Nanobody variants against a polymerase beta nucleotidyltransferase domain

The target is a polymerase beta nucleotidyltransferase domain-containing protein from unclassified Candidatus Omnitrophota.

Target sequence: MLKSAIEVKKIARKTAHFLKNNIEIERGYLFGSYAIGTPHKDSDIDLAFFSPTVNKMRLDDKITFLSKMAREVDSAVEIHLFAATCLKEARPTNFYGHIIKTGKRIV

Starting nanobody, numbered sequentially rather than by an antibody scheme: QVQLQESGGGLVQAGGSLRLSCAVSGININDYNWYWYRQAPGKQRELVAIIILGKFTLYADSAKGRFTISRDNTKNTVYLQMDNLKPEDTAVYYCNAKSGTGAYWGQGTQVTVSS

Backbone model:
């Protein structure tokens, strides 16, 4: 379903609030079609979060933890979760750089 | 009947891009954790990226910043966008679905990155 800018902002803020209760977040962005103004009815709400705590978990524990978290997140949302150190690796030619350049800061 | 069909592999020059698709039938992609793995000749299969229940994405260190996993609910398809490809990315890429009761694997798609 195509969502208004108000609905998207509300969903993004709710998602960020929920995640901050469970992991530490250094930065968060709305990116993708809703951020650049080209959404269609089937567009995801693309969020990216950079967390100092996410890279400290073992992969199996991280998957289990995030599987539980996923049940609380809006079905339209797709969350890209990165280590906070990835902010230092942002370049115009990589995904981090794309998110920072084209996205809207939400945390 | 659950079927996973990878496509989008091929030959590409270093620095180039490919988009792999995993077309899915028989299950809803949002009910599973989805993995991309790769295996180069003579090496162990290694994890590349995960999307957890259609919502959270995670990446192996070798893929970070260059590869993006995503999904399209209307096509019931999981993707791996691969940018800035390097010769060491040459491998067969597999999509894999896991739930509490089982796992499904695709047949794989070859990616070859020339220098």
């Amino acid at each position: 379903m195509l969502k208004s800018a108000i609905e998207v902002k509300k969903i993004a803020r709710k998602t960020a609030h929920f995640l901050k209760n469970n992991i530490e977040i250094e930065r968060g962005y709305l990116f993708g079609s809703y951020a650049i103004g080209t959404p269609h009815k089937d567009s995801d709400i693309d969020l990216a979060f950079f967390s100092p705590t996410v890279n400290k978990m073992r992969l199996d524990d991280k998957i289990t933890f995030l599987s539980k978290m996923a049940r609380e997140v809006d079905s339209a949302v797709e969350i890209h979760l990165f280590a906070a150190t990835c902010l230092k690796e942002a370049r115009p030619t990589n995904f981090y750089g794309h998110i920072i350049k084209t996205g809207k800061r939400i945390v | 009947q659950v079927q996973l069909q990878e496509s989008g592999g091929g030959l590409v020059q270093a620095g180039g891009s490919l988009r792999l698709s995993c077309a899915v039938s028989g299950i809803n992609i949002n009910d599973y954790n989805w993995y991309w793995y790769r295996q180069a000749p003579g090496k162990q299969r290694e994890l590349v990226a995960i999307i957890i229940l259609g919502k959270f994405t995670l990446y192996a260190d070798s893929a970070k910043g260059r590869f993006t996993i995503s999904r399209d609910n209307t096509k019931n398809t999981v993707y791996l966008q691969m940018d800035n490809l390097k010769p060491e990315d040459t491998a067969v890429y597999y999509c894999n679905a896991k739930s509490g009761t089982g796992a499904y694997w695709g047949q794989g798609t070859q990616v070859t990155v020339s220098s």

All structures and binding outcomes here are computed, not measured.

Within the binder, T57P decreases predicted affinity relative to the baseline (the best design so far, here the starting one). Thr57 in CDR2 hydrogen-bonds to target His80 and pairs backbone to backbone with target Ile79. Proline barely reaches either, probably because it lacks the amide hydrogen needed for strand pairing.

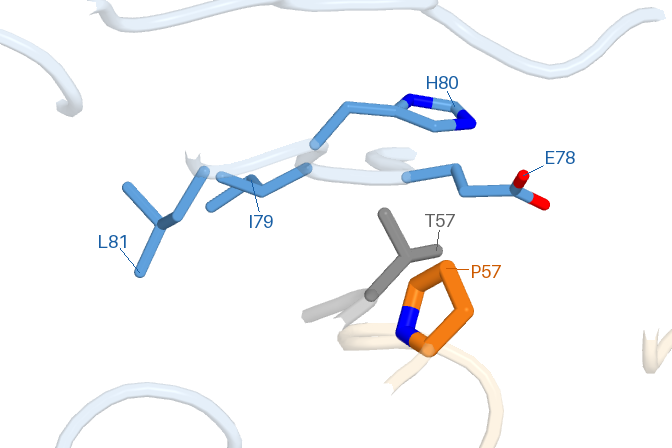
T57P beside target Ile79 and His80, with the old side chain gray, the new one orange and target residues blue. Only one of the repeated predictions is pictured each time, with dashes for its possible hydrogen bonds; the text follows the consensus of the predictions, so the two can differ.

K55R is predicted to be highly unfavorable for binding. Lys55 in CDR2 lies against target Ala70 and Val73 and hydrogen-bonds to their backbones. Arginine keeps the charge but yields no reliable pose, suggesting that its broad guanidinium group fits this site poorly.

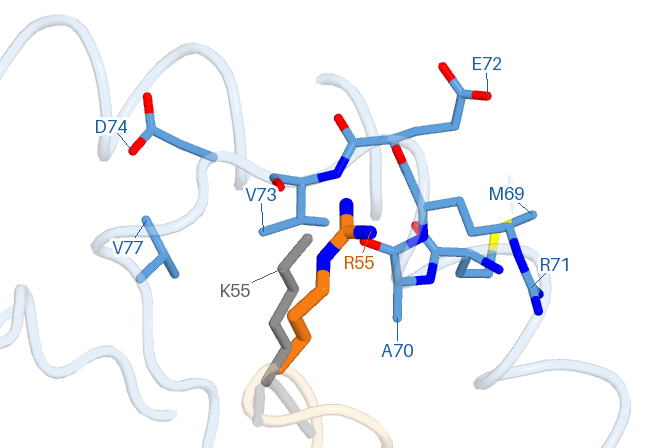
K55R overlaid on the baseline pose, near target Ala70 and Val73.

With I50D, I51E and F56A together, predicted binding gets much worse, and no convincing complex forms. Binder Ile50 contacts target Ile63, Ile51 contacts target Glu78, and Phe56 sits among target Leu19, Leu66, Met69, Ala70, Val73 and Ile79. Both the added acids and the lost ring could be costly.

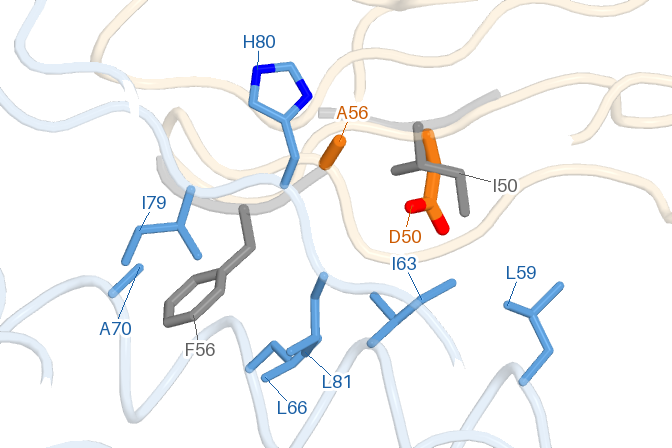
F56A and I50D overlaid on the baseline pose, near target Ile63, Leu66 and Ile79.

I50V appears to impair modelled binding. The shorter valine still reaches target Ile63, and binder Leu47 gains target Leu59, but binder Leu53 loses target Ser67. These shifts do not clearly explain the decline.

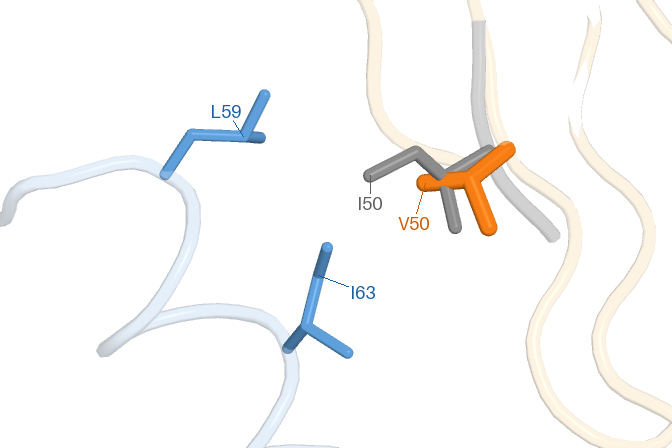
I50V beside target Leu59 and Ile63.

For I52L, L53T and Y59A, the predicted binding outlook is strongly negative. In the baseline, Ile52 and Leu53 cover the target helix from Ile63 to Ala70, while Tyr59 hydrogen-bonds to target His80 and rests on Phe82. The variant has no reliable pose, and the three effects cannot be separated.

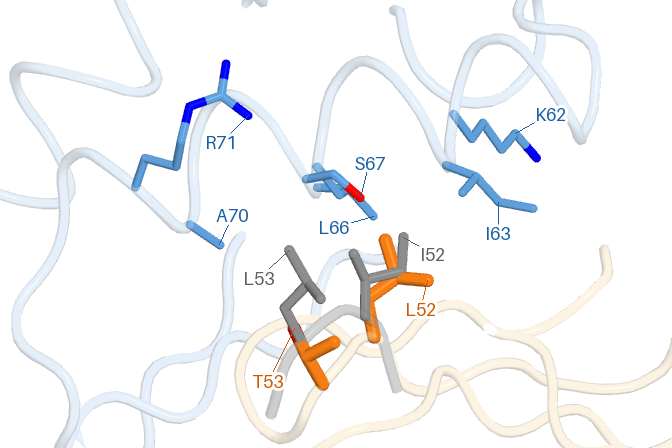
I52L and L53T near target Ile63, Leu66, Ser67 and Ala70.

Combining I52T, K55E and T57S sharply decreases predicted affinity, leaving the binding mode unresolved. Threonine brings a hydroxyl toward the target's nonpolar helix face, and serine removes a methyl near target His80. Glutamate cannot donate Lys55's hydrogen bonds to target carbonyls, a plausible contributor.

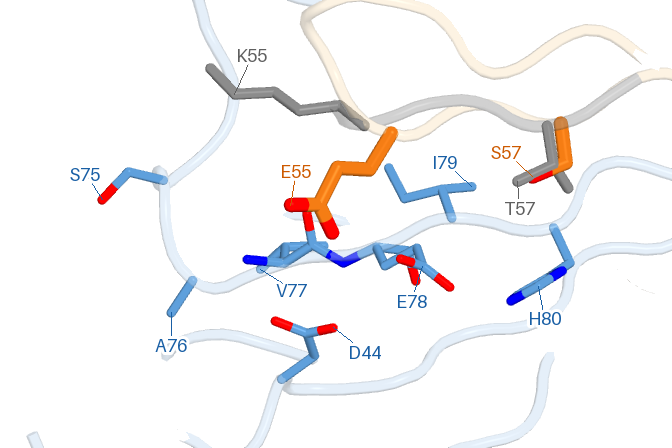
K55E and T57S overlaid on the baseline pose, near target Ser75, Glu78 and His80.

The set N33Q, L58N and Y59W is predicted to be very unfavorable, with no dependable pose. It lengthens the CDR1 side chain that hydrogen-bonds to target Ser67 and enlarges the ring beside target His80. It also makes binder Leu58 polar, which may suit its packing partners, target Lys62 and Leu66, poorly.

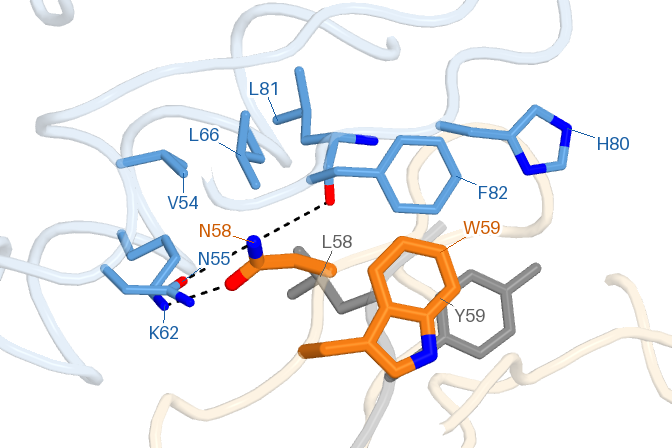
L58N and Y59W near target Lys62, Leu66, His80 and Phe82.

When it comes to Y35F, F56M and Y59T, predicted binding gets worse and the pose moves. Phe35 in CDR1 sits more firmly on target Ile63, but Met56 misses target Leu19 and Val73. Thr59 gives up target His80 and Phe82 for a backbone hydrogen bond to target Asn55. Methionine may fill the hydrophobic site less fully, though it is not tested alone.

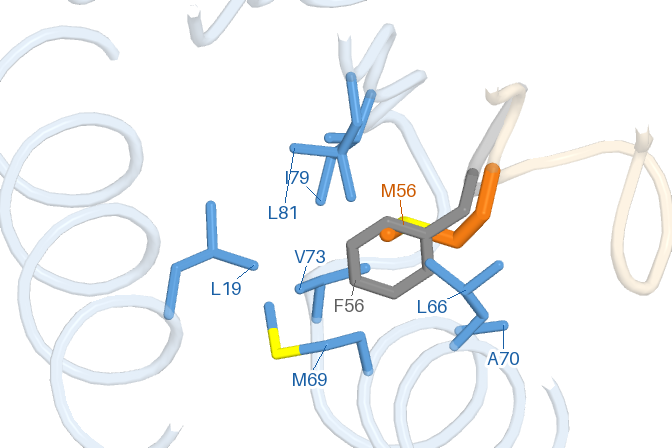
F56M among target Leu19, Leu66, Met69, Val73 and Ile79.

I52V appears to have little effect on modelled binding, and the baseline stays. Valine keeps target Leu66 and Ser67 but loses Ile63, while binder Phe56 loses target Val73. A smaller branched hydrophobe seems sufficient here.

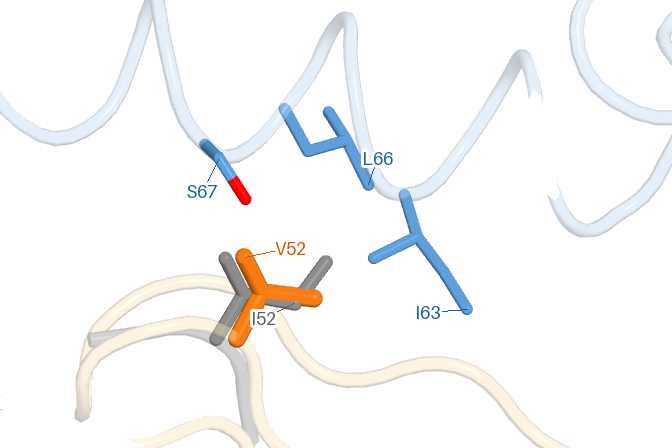
I52V beside target Ile63, Leu66 and Ser67.

For I50N, the computed outlook is strongly negative. Replacing the isoleucine next to target Ile63 with an amide leaves no credible pose. Since valine also falls short, both size and hydrophobicity may matter, perhaps partly in supporting CDR2 itself.

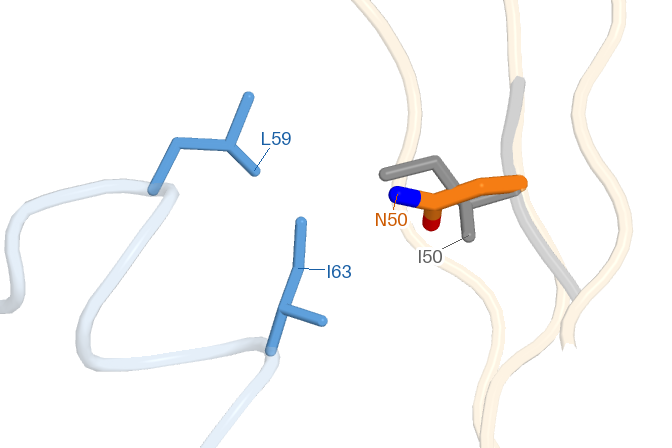
I50N overlaid on the baseline pose, near target Leu59 and Ile63.

Together, L53F, F56W and T57G greatly decrease predicted affinity, and the binder finds no settled position. Larger rings may crowd the sites around target Ser67, Ala70 and Leu66. Glycine removes the side chain facing target His80 and could loosen the paired strand.

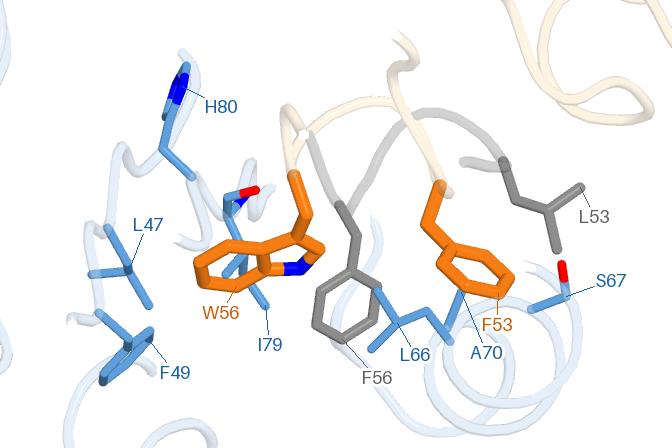
F56W and L53F overlaid on the baseline pose, near target Leu66, Ser67, Ala70 and Ile79.

The combination of I50T, I52D and L53I is predicted to be highly unfavorable, with no trustworthy pose. All three original residues lie on the target helix carrying Ile63, Leu66 and Ala70. A hydroxyl and a carboxylate would probably shed water there without finding good partners.

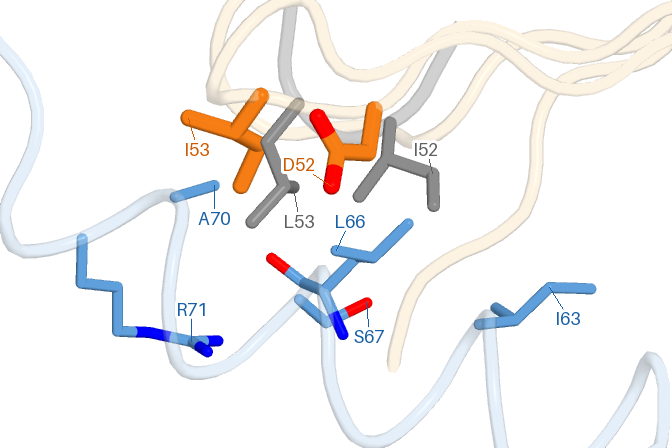
I52D and L53I overlaid on the baseline pose, near target Ile63, Leu66 and Ala70.

With I50V, K55D and Y59R, predicted binding gets far worse and no clear pose emerges. I50V alone is less damaging, which implicates at least one of the others. Aspartate cannot replace lysine as a donor to the target backbone, and arginine removes the ring against target Phe82.

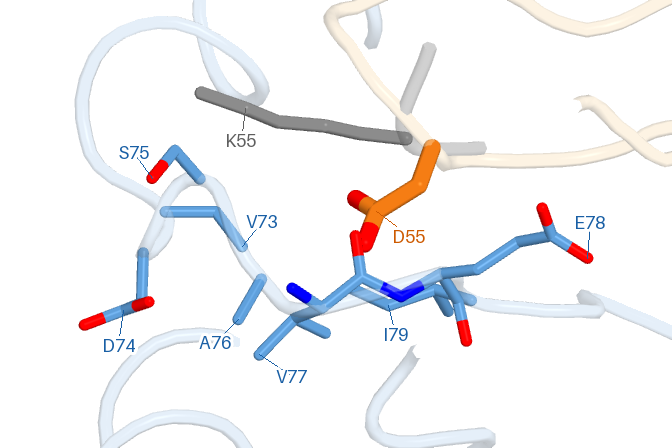
K55D overlaid on the baseline pose, near target Val73, Asp74 and Ser75.

Y35S appears to impair modelled binding. Tyr35 only grazes target Ile63, and serine makes no lasting contact. Binder Lys55 and Phe56 both lose interactions with target Val73, so the ring may help position CDR2.

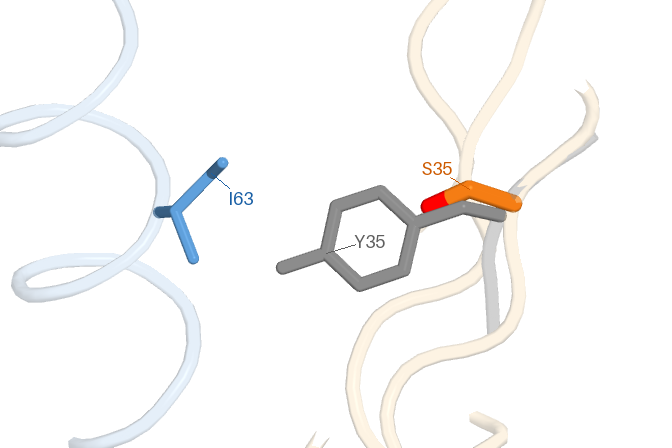
Y35S near target Ile63.

For L53Y, K55Y and F56L, the predicted outlook is strongly negative, without a reliable pose. The variant adds bulk near target Ala70, removes the amine that bonds to the target backbone and shrinks the side chain between target Leu66 and Ile79. Any of these could be responsible.

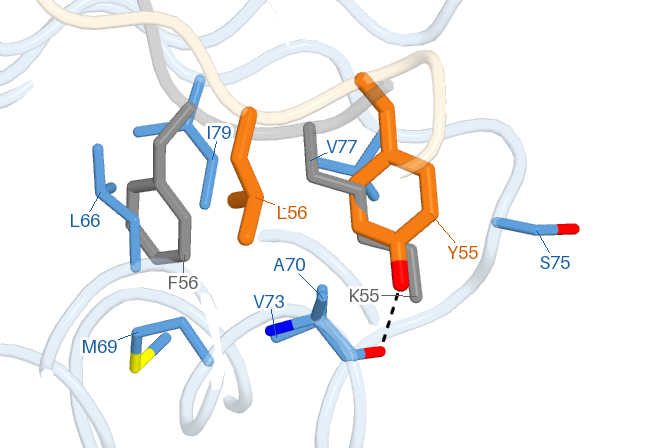
K55Y and F56L near target Leu66, Ala70, Val73 and Ile79.

Within the binder, Y59N increases predicted affinity, and this variant becomes the baseline. Asparagine loses the hydrogen bond to target His80 and only brushes Phe82. However, binder Tyr35 now packs against target Ile63, Thr57 against target Glu78, and Leu58 against target Leu81. The gain may come from this resettling of the neighbors.

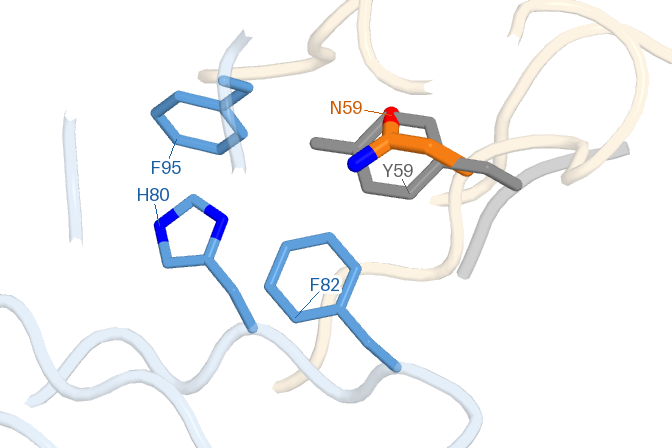
Y59N near target His80, Phe82 and Phe95.

Adding T57Y, N59Y and T101S is predicted to be favorable, and all three carry into the new baseline. Tyr57 keeps the backbone pairing with target Ile79 and Leu81, lies along Glu78, Ile79 and His80, and trades a hydrogen bond to His80 for one to Glu78. The restored Tyr59 bonds to target His80 and contacts Phe82 and Phe95. Ser101 in CDR3, like the threonine before it, has no steady target contact, and binder Ile50 loses its packing. Broader aromatic coverage of the target strand plausibly helps, but no substitution is isolated.

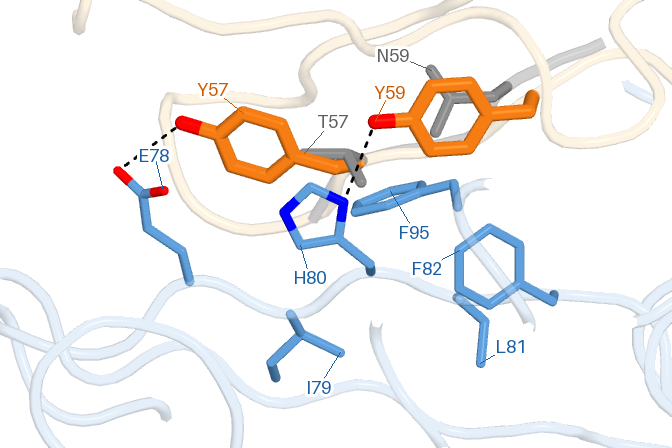
T57Y and N59Y beside target Glu78, His80, Phe82 and Phe95.

With K98R, predicted binding stays about where it was, so the substitution is not kept. Neither side chain at this CDR3 position holds a contact with the target. Binder Lys55 loses its hydrogen bond to target Val73 at no evident cost.

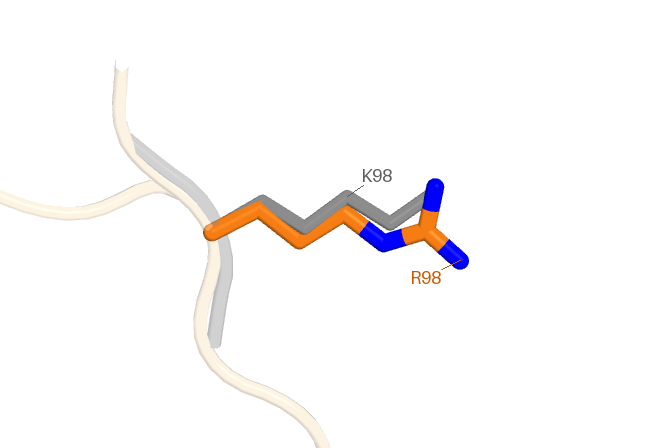
K98R, with no target residue close enough to be drawn.

The best design overall is the T57Y, N59Y and T101S variant. Because position 59 returns to tyrosine, it differs from the start only by T57Y and T101S. Its predicted binding is far better than the starting design's, and its interface is modelled with confidence.

Final sequence: QVQLQESGGGLVQAGGSLRLSCAVSGININDYNWYWYRQAPGKQRELVAIIILGKFYLYADSAKGRFTISRDNTKNTVYLQMDNLKPEDTAVYYCNAKSGSGAYWGQGTQVTVSS

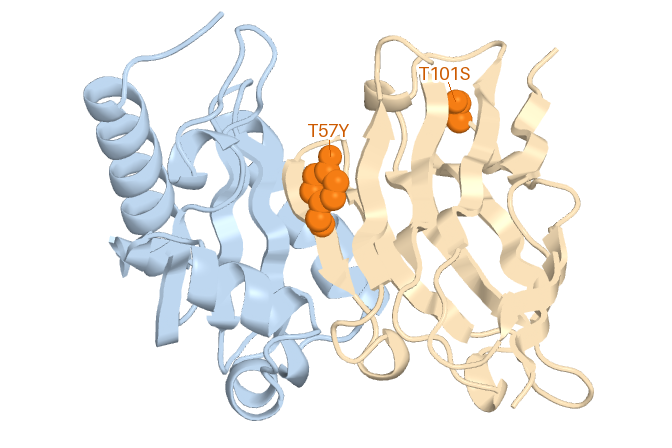
The final complex, with the target pale blue, the binder pale orange and side chains that differ from the start as orange spheres.

The predictions favor a binder whose CDR2 pairs with the target strand at Ile79 and Leu81 while covering the helix from Lys62 to Ala70. On the binder, they favor Lys55 for the target backbone at Ala70 and Val73, Phe56 for the hydrophobic site, and Tyr57 along target Glu78 to His80. Aliphatic side chains suit positions 52, 53 and 58, with valine tolerated at 52. Ile50 and an aromatic at 35 seem worth keeping, while position 59 accepts tyrosine or asparagine.

The binder's framework also contributes, though it is not varied: Arg71 forms salt bridges with target Asp44 and Glu78, Gly65 and Thr68 engage target Phe95, and Leu47 meets target Leu59. The predictions argue against proline at 57, arginine at 55, valine or asparagine at 50, and serine at 35. They also disfavor acids in CDR2 and replacing Phe56, although that evidence comes only from combined substitutions.